Nanobody mutations against a bacterial lipoyl-binding domain

The surface this nanobody covers runs from a lysine-bearing loop, along the adjoining strand, to a patch of hydrophobic side chains and glycines near the target's C-terminus. The target is a bacterial lipoyl-binding domain-containing protein, possibly just one domain of it. All structures and binding effects described here are computed, and none has been measured.

Target sequence: MPSLGETVDEGKVVKWLKKVGDEIKEGDILCEVETDKTAAEIPSTVNGKLTEIIAQEGDTIPVGGKIATVE

Starting nanobody: QVQLVESGGGVVQAGGSLRLSCAASGSLYSIIEMAWYRQAPGNVRRLVAAISSSGTTINYEDSVRGRFTISRDNAENTVSLQMNSLKPEDTAIYYCNVLEVSRNDFGLYESWGQGTQVTVSS

This is the structural model for those sequences.
């Protein structure tokens, strides 16, 4: 069983596809992130309005780190 | 948290094939990346293959490229590893790994399976 901390997965925000103020539907792709393994897309799991971008383009998102707020 | 259940491990002769499967259940989050790692006796755990949620980005460790194929079934939240042309050096415990994003604040979370043994005999 792997121990905590031997592999730490982080995402770097490459590009935002939405901006603050946009209406968001579940499944919309919010941003693209790059991990040490793949390039992945972050979908919204909720409907709402994008009210805040916390992780900007170029930012690293640690485990548990918040990316944005949809209200 | 997501629960990961690996299956498909076992003992096989060199040159043979195995298919590993990992089912993700109880997910409250969106899974954006799935991967297989392996750990041979006395060695550190190393990435074998990874696949993005869309399936468009796939990465393989050099020693398995052309022999192993990672695939994902989004409807079943299952990742599989087809392992062909197996060699004794492929003997290891294989671990399933997923990266999730949470609802509303989109935090990144990582989960690991318990591992499944693959043994390749000469």
């Amino acid at each position: 069983m792997p121990s905590l901390g031997e592999t730490v997965d982080e995402g770097k925000v490459v590009k935002w596809l939405k901006k603050v103020g946009d209406e968001i539907k579940e499944g919309d792709i919010l941003c693209e992130v790059e991990t040490d393994k793949t390039a992945a897309e972050i979908p919204s799991t909720v409907n709402g309005k994008l009210t805040e971008i916390i992780a900007q383009e170029g930012d690293t998102i640690p485990v548990g780190g918040k990316i944005a707020t949809v209200e | 948290q997501v629960q990961l259940v690996e299956s498909g491990g076992g003992v096989v002769q060199a040159g043979g094939s195995l298919r590993l499967s990992c089912a993700a259940s109880g997910s409250l989050y969106s899974i954006i990346e799935m991967a297989w790692y392996r750990q041979a006796p006395g060695n550190v755990r190393r990435l074998v293959a990874a696949i993005s949620s869309s399936g468009t980005t796939i990465n393989y460790e050099d020693s398995v490229r052309g022999r192993f194929t990672i695939s994902r079934d989004n409807a079943e939240n299952t990742v599989s590893l087809q392992m062909n042309s197996l060699k004794p050096e492929d003997t290891a415990i294989y671990y399933c790994n997923v990266l999730e994003v949470s609802r509303n604040d989109f935090g990144l979370y990582e989960s690991w399976g318990q591992g499944t043994q693959v043994t390749v005999s000469s």

Residues are numbered sequentially along each chain, without an antibody numbering scheme. Each variant is made from the current lead, initially the starting nanobody, and compared with it. Mutations always belong to the binder.

What do I32L and E33D do in CDR1?

Result: Predicted affinity falls. Binder Glu33 forms a salt bridge with target Lys37 and hydrogen bonds with Thr35 and Thr38. The shorter Asp33 loses the bridge and the Thr38 bonds, suggesting that reach matters as well as charge, although binder Glu110 picks up the lysine. Leu32 trades target Ile42 for Pro43 and may share responsibility.

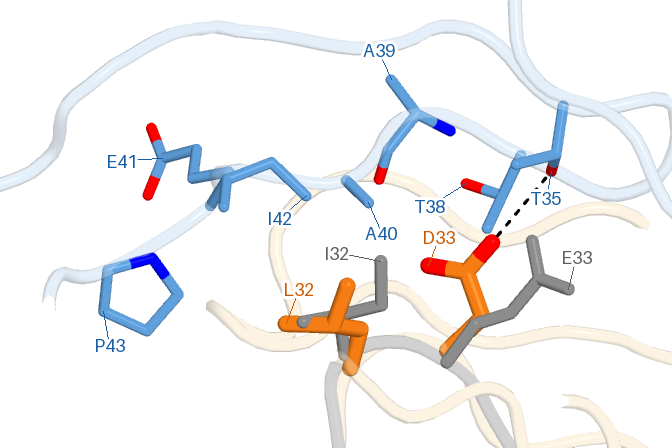
E33D and I32L near target Thr35, Thr38, Ile42 and Pro43, with old side chains gray, new ones orange and target residues blue. The close-ups each come from a single predicted structure, whose polar contacts are dashed; a bond that most other predictions lack is treated as absent in the text.

How does the lead respond to S54L in CDR2 and D105N in CDR3?

Result: Predicted binding is essentially unchanged, and the lead stays. Leu54 adds packing against target Glu41. Asn105 keeps the aspartate's contact with target Lys66 and its backbone hydrogen bond to Ile67, so the negative charge seems dispensable.

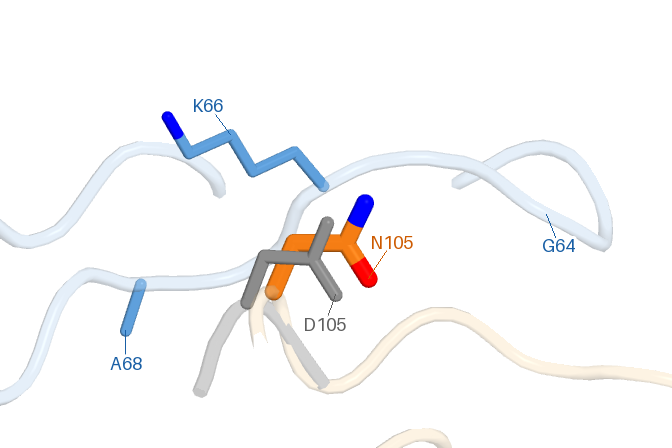
D105N beside target Gly64, Lys66 and Ala68.

What follows from A50E in CDR2 and L108D in CDR3?

Result: The variant is predicted to bind far worse, and no reliable complex emerges. In the lead, Ala50 lies against target Lys37 and Leu108 against Ile61. Glutamate might crowd the lysine despite its complementary charge, while aspartate is a poor partner for isoleucine. Either could be responsible.

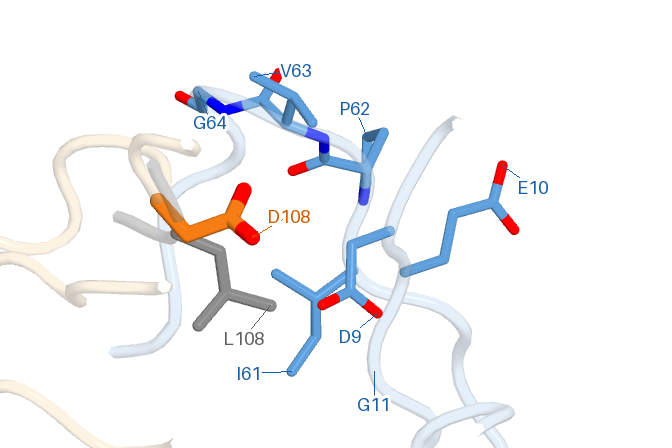
L108D, overlaid on the lead's pose, near target Asp9, Glu10, Ile61 and Gly64.

What is the effect of I51S and S52T in CDR2, with D105A?

Result: The predicted effect is negative. Ser51 remains marginal, and Thr52 gains packing on target Thr38 and Ala40. However, Ala105 gives up the Lys66 packing and Ile67 backbone bond, and binder Thr57 loses its hydrogen bond to target Ala39. These losses may outweigh the gains.

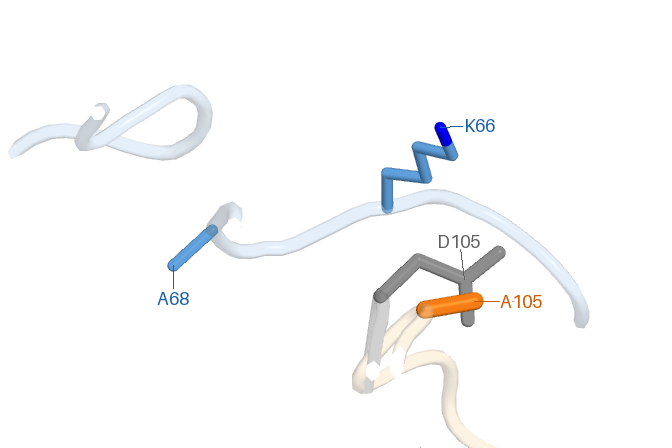
D105A near target Lys66 and Ala68.

How do T57P in CDR2 and R103D in CDR3 fare?

Result: Predicted binding is weaker, and the pose shifts. Asp103 gains a hydrogen bond to target Thr45, which arginine only grazes. Proline, with neither a hydroxyl nor a backbone NH, loses Thr57's bond to the target's Ala39 backbone and its packing on Thr38 and Ala39, a plausible cost.

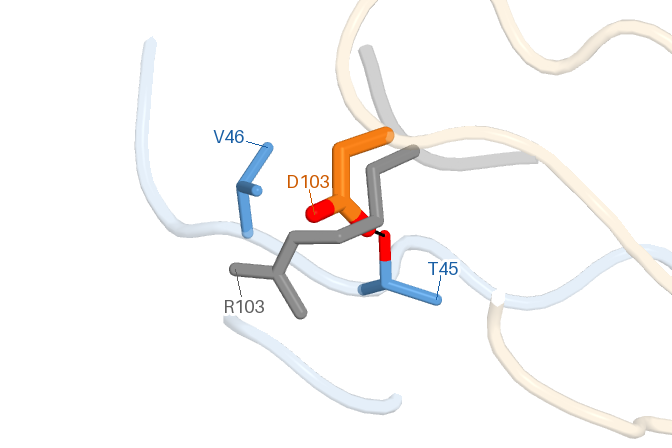
R103D beside target Thr45 and Val46.

What happens with N59D in CDR2 and L108R?

Result: Predicted affinity falls sharply, leaving no dependable pose. The lead's Asn59 hydrogen-bonds to the backbone of target Lys37, and aspartate lacks the amide that can donate such a bond. Arg108 puts a charge where leucine meets target Ile61. The two effects cannot be separated.

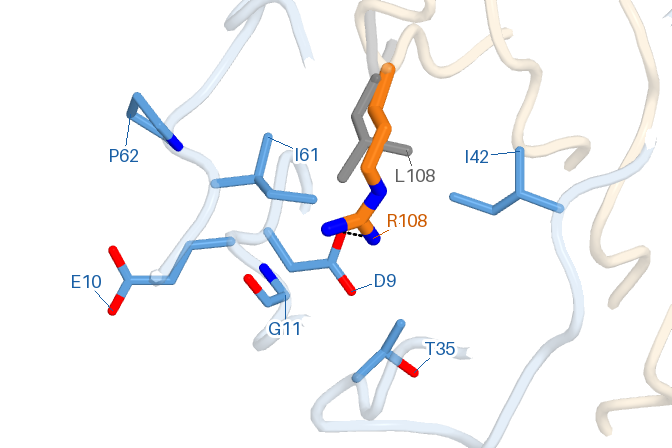
L108R near target Asp9, Glu10 and Ile61.

What about N59E together with N104T and D105L in CDR3?

Result: The combination is computed to be unfavorable. Glu59 loses the bond to the target's Lys37 backbone, and position 104 stays peripheral. Leu105 reaches target Leu30 and Ala68, but the pose moves and binder Phe106 leaves Leu30, Ser44 and Ile67. The new hydrophobic group may simply displace its neighbor.

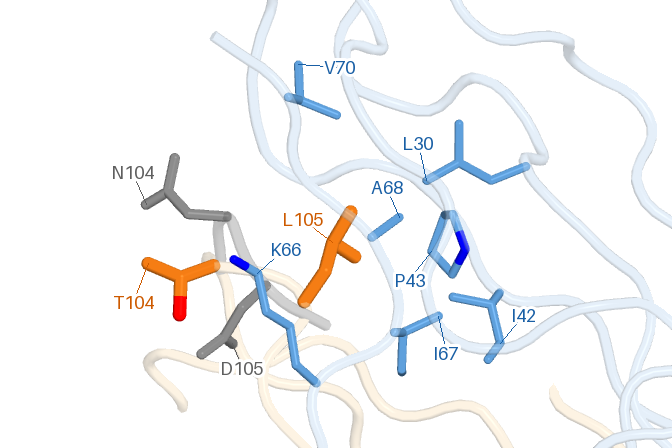
D105L and N104T near target Leu30, Ile67, Ala68 and Val70.

How does CDR3 respond to S102K, L108M and E110N?

Result: Predicted affinity holds about level, and the lead is retained. Lys102 finds no lasting partner. Met108 keeps the backbone bond to target Gly64 but loses the Ile61 packing. Asn110 removes a negative charge near target Asp9 and bonds to the Val8 backbone, so gains and losses may cancel.

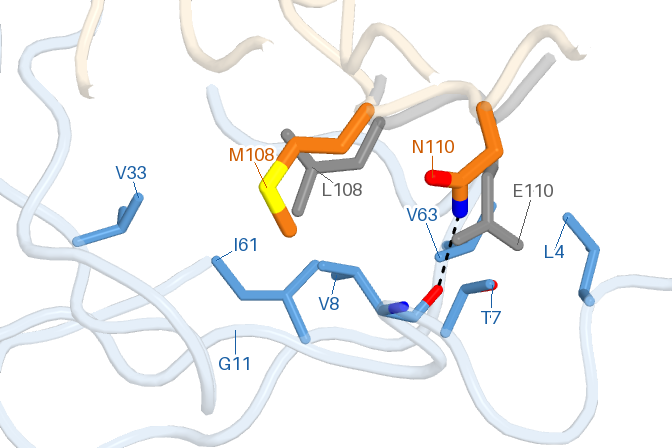
L108M and E110N near target Val8, Ile61 and Val63.

What do S54F, D105G and F106W produce?

Result: Predicted binding weakens as the pose changes. Phe106 contacts target Leu30, Ser44, Ile67, Ala68 and Val70, whereas Trp106 retains only Ile67, perhaps because it is too large. Gly105 also loses the backbone bond to Ile67. Phe54 gains packing on target Ile29 and Glu41, apparently without compensating.

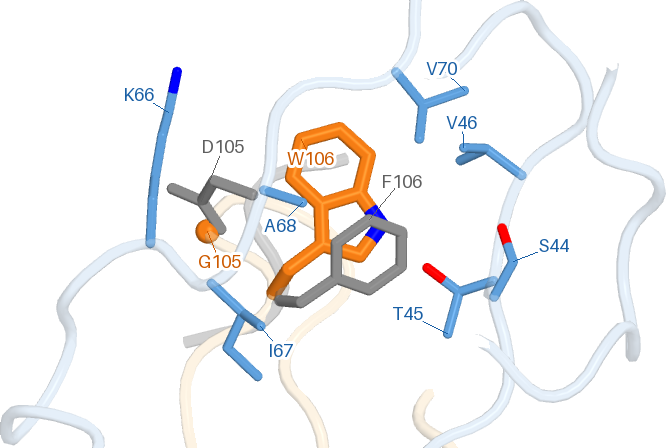
F106W and D105G near target Ser44, Ile67, Ala68 and Val70.

What comes of pairing A50T with N59D?

Result: The predicted effect is strongly negative, and the complex cannot be placed with confidence. Both original residues touch target Lys37. Branched threonine may crowd it, while aspartate may forfeit the backbone bond. Each position has now featured in another large predicted loss, but neither mutation is tested alone.

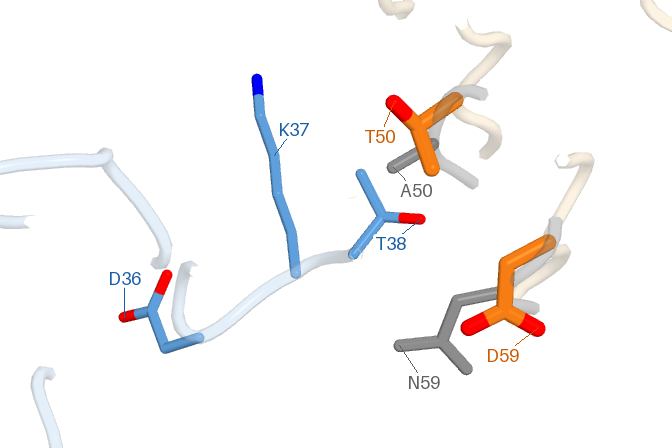
A50T and N59D around target Asp36, Lys37 and Thr38.

How do E33R, S52R, T57P and E110R act together?

Result: This variant is predicted to bind worse. Arg33 bonds to target Thr38 but cannot form a salt bridge with Lys37, which also loses packing from binder Ala35, Tyr37 and Leu47. Arg52 hardly reaches the target, and Pro57 again lacks stable contact. Arg110's new bonds to target Val8 and Thr35 seem insufficient to offset this.

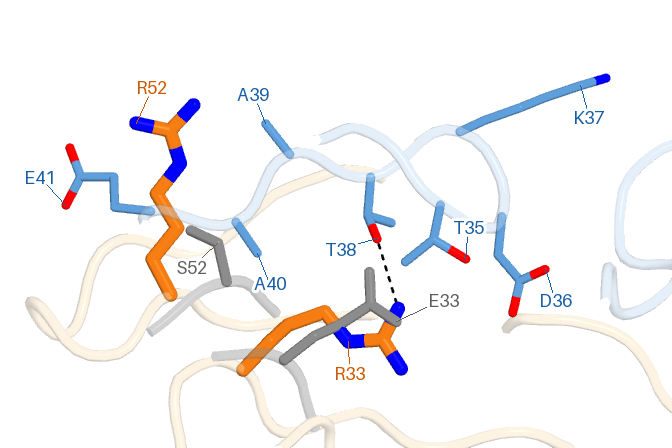
E33R and S52R near target Thr35, Lys37, Thr38 and Ala39.

What is the outcome of F106L and G107T in CDR3?

Result: Predicted affinity rises, and this variant becomes the current lead. Leu106 keeps most of phenylalanine's partners, adds target Val46 and takes over the Ile67 backbone bond from binder Asp105. Thr107 lies against target Gly64 and Gly65, which leave room for it because they have no side chains. Binder Val101 and Ser102 now engage target Thr45, suggesting that the whole loop sits better.

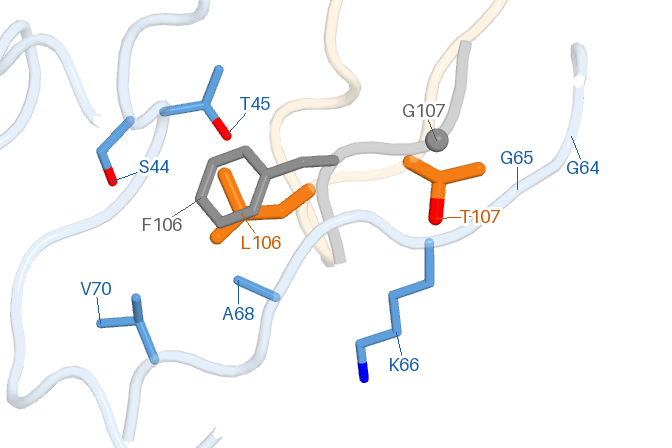
F106L and G107T near target Ser44, Gly64, Gly65, Ala68 and Val70.

What do S30G in CDR1 and S52N and T57S in CDR2 do?

Result: Predicted binding is stronger, so all three are carried forward. Ser52 only brushes the target, but Asn52 hydrogen-bonds to the Ala39 backbone and rests against Ala40, the likeliest source of the gain. Ser57 keeps a hydroxyl and preserves threonine's contacts, while position 30 remains at the margin.

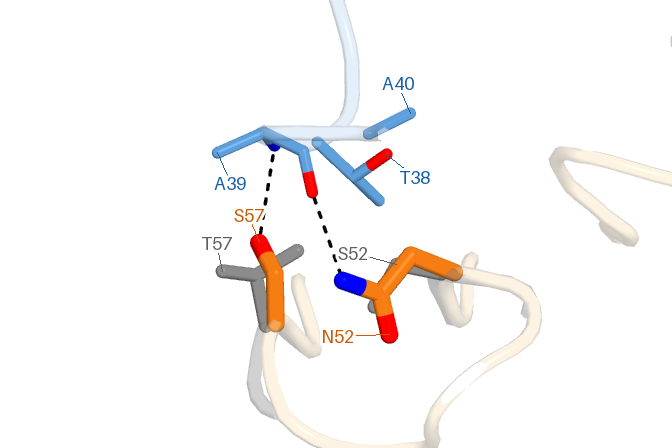
T57S and S52N along target Thr38, Ala39 and Ala40.

How does the lead take S57W, S102E, T107L and L108T?

Result: The set is computed to be highly unfavorable, with no trustworthy pose. Tryptophan may not fit where Ser57 meets target Ala39, and Thr108 offers less hydrophobic surface than leucine to Ile61. Glu102 and Leu107 alter residues that contact target Thr45 and Gly64. No single cause can be identified.

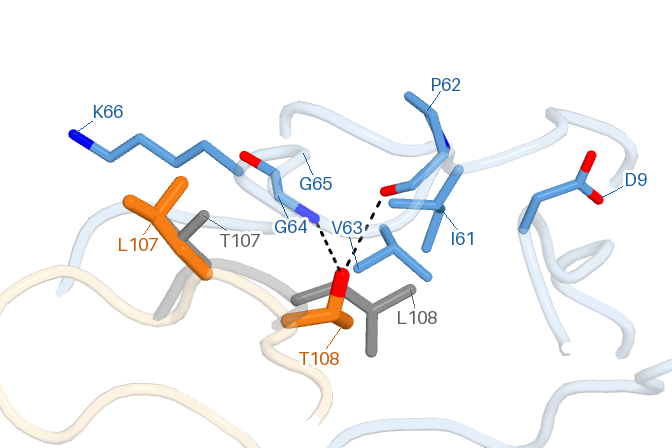
L108T and T107L near target Ile61, Gly64 and Gly65.

What results from Y29S in CDR1 with E100Y, S102G and N104G in CDR3?

Result: The predicted effect is positive, making this the current lead. Ser29 forms a hydrogen bond with target Glu26, which tyrosine scarcely reaches. Gly102 keeps the backbone bond to target Thr45, and Gly104 comes close to Thr45 and Val46. The glycines may help the loop bend, while Tyr100 has no persistent contact to explain any contribution.

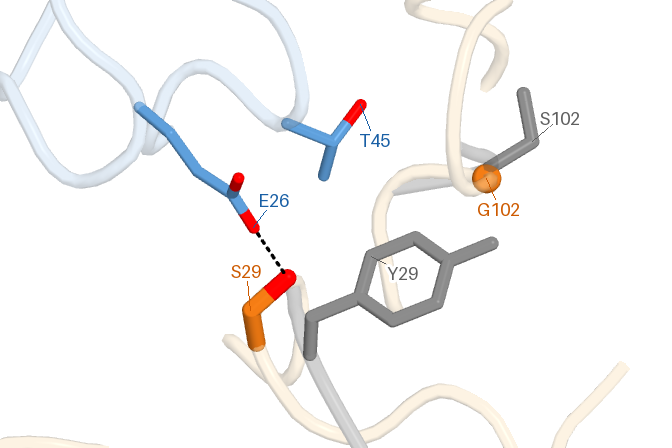
Y29S and S102G with target Glu26 and Thr45.

What is the effect of I32G, E33V and V101N?

Result: Predicted binding is much weaker. Gly32 gives up isoleucine's packing on target Ile42 and Pro43. Val33 touches Thr38 and Ala40 but cannot reproduce glutamate's salt bridge or side-chain hydrogen bonds, and binder Tyr37 and Asn52 lose their hydrogen bonds too. Asn101 still contacts target Thr45, so the CDR1 mutations are the likelier cause.

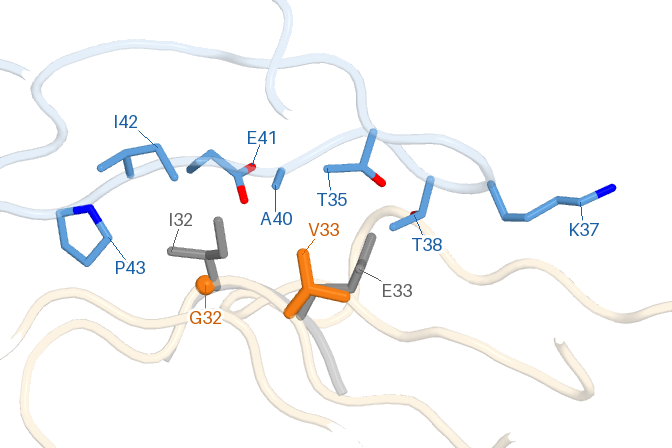
E33V and I32G near target Lys37, Thr38, Ile42 and Pro43.

How do N52Y and G102D fare?

Result: Predicted affinity drops steeply. Tyr52 loses asparagine's hold on target Ala39 and Ala40, and binder Glu33 separates from target Thr35. Asp102 retains the backbone bond to Thr45, which points toward the bulky tyrosine, though the added charge could also matter.

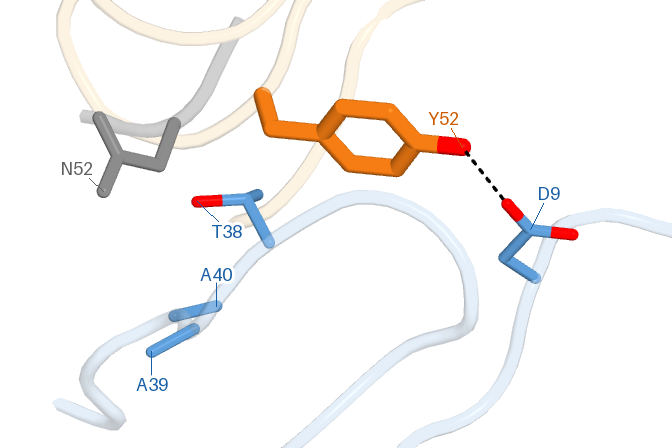
N52Y near target Thr38, Ala39 and Ala40.

The best design overall combines Y29S, S30G, S52N, T57S, E100Y, S102G, N104G, F106L and G107T. It is predicted to bind far better than the starting nanobody, and its interface is modelled with confidence.

Final nanobody: QVQLVESGGGVVQAGGSLRLSCAASGSLSGIIEMAWYRQAPGNVRRLVAAINSSGTSINYEDSVRGRFTISRDNAENTVSLQMNSLKPEDTAIYYCNVLYVGRGDLTLYESWGQGTQVTVSS

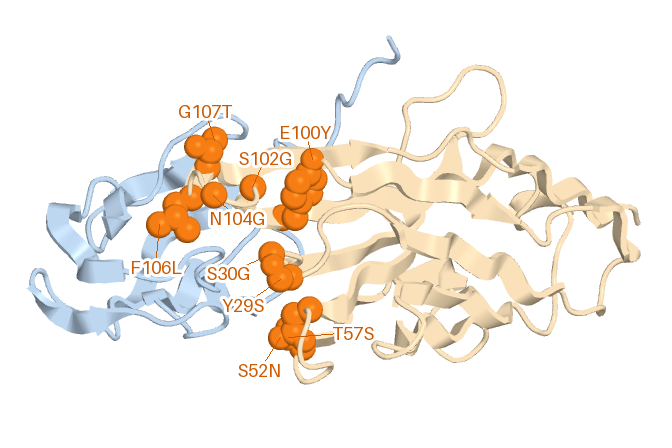
The final complex, with the target pale blue, the binder pale orange and side chains that differ from the start as orange spheres.

The predictions favor a binder that surrounds target Lys37. Binder Glu33 supplies an acid long enough for the salt bridge, Tyr37 and Asn59 supply hydrogen bonds, and Leu47 and the small Ala50 provide packing. Along the adjoining target strand, they favor compact polar residues, Asn52 and Ser57, bonding to the Ala39 backbone, and hydrophobic Ile32 against Ile42 and Pro43. At the edge, binder Ser29 offers a hydroxyl to target Glu26.

In CDR3, the predictions favor leucine at 106 against target Leu30, Val46, Ala68 and Val70, threonine at 107 over Gly64, and leucine at 108 beside Ile61, where methionine also appears tolerated. Backbone bonds to target Thr45, Gly64, Gly65 and Ile67 complete the fit.

Because every variant combines mutations, the cautions are inferences. The predictions argue against replacing Glu33, enlarging Ala50, making position 59 acidic, or using glycine at 32, arginine or tyrosine at 52, proline or tryptophan at 57, tryptophan at 106, or a charged or small polar residue at 108.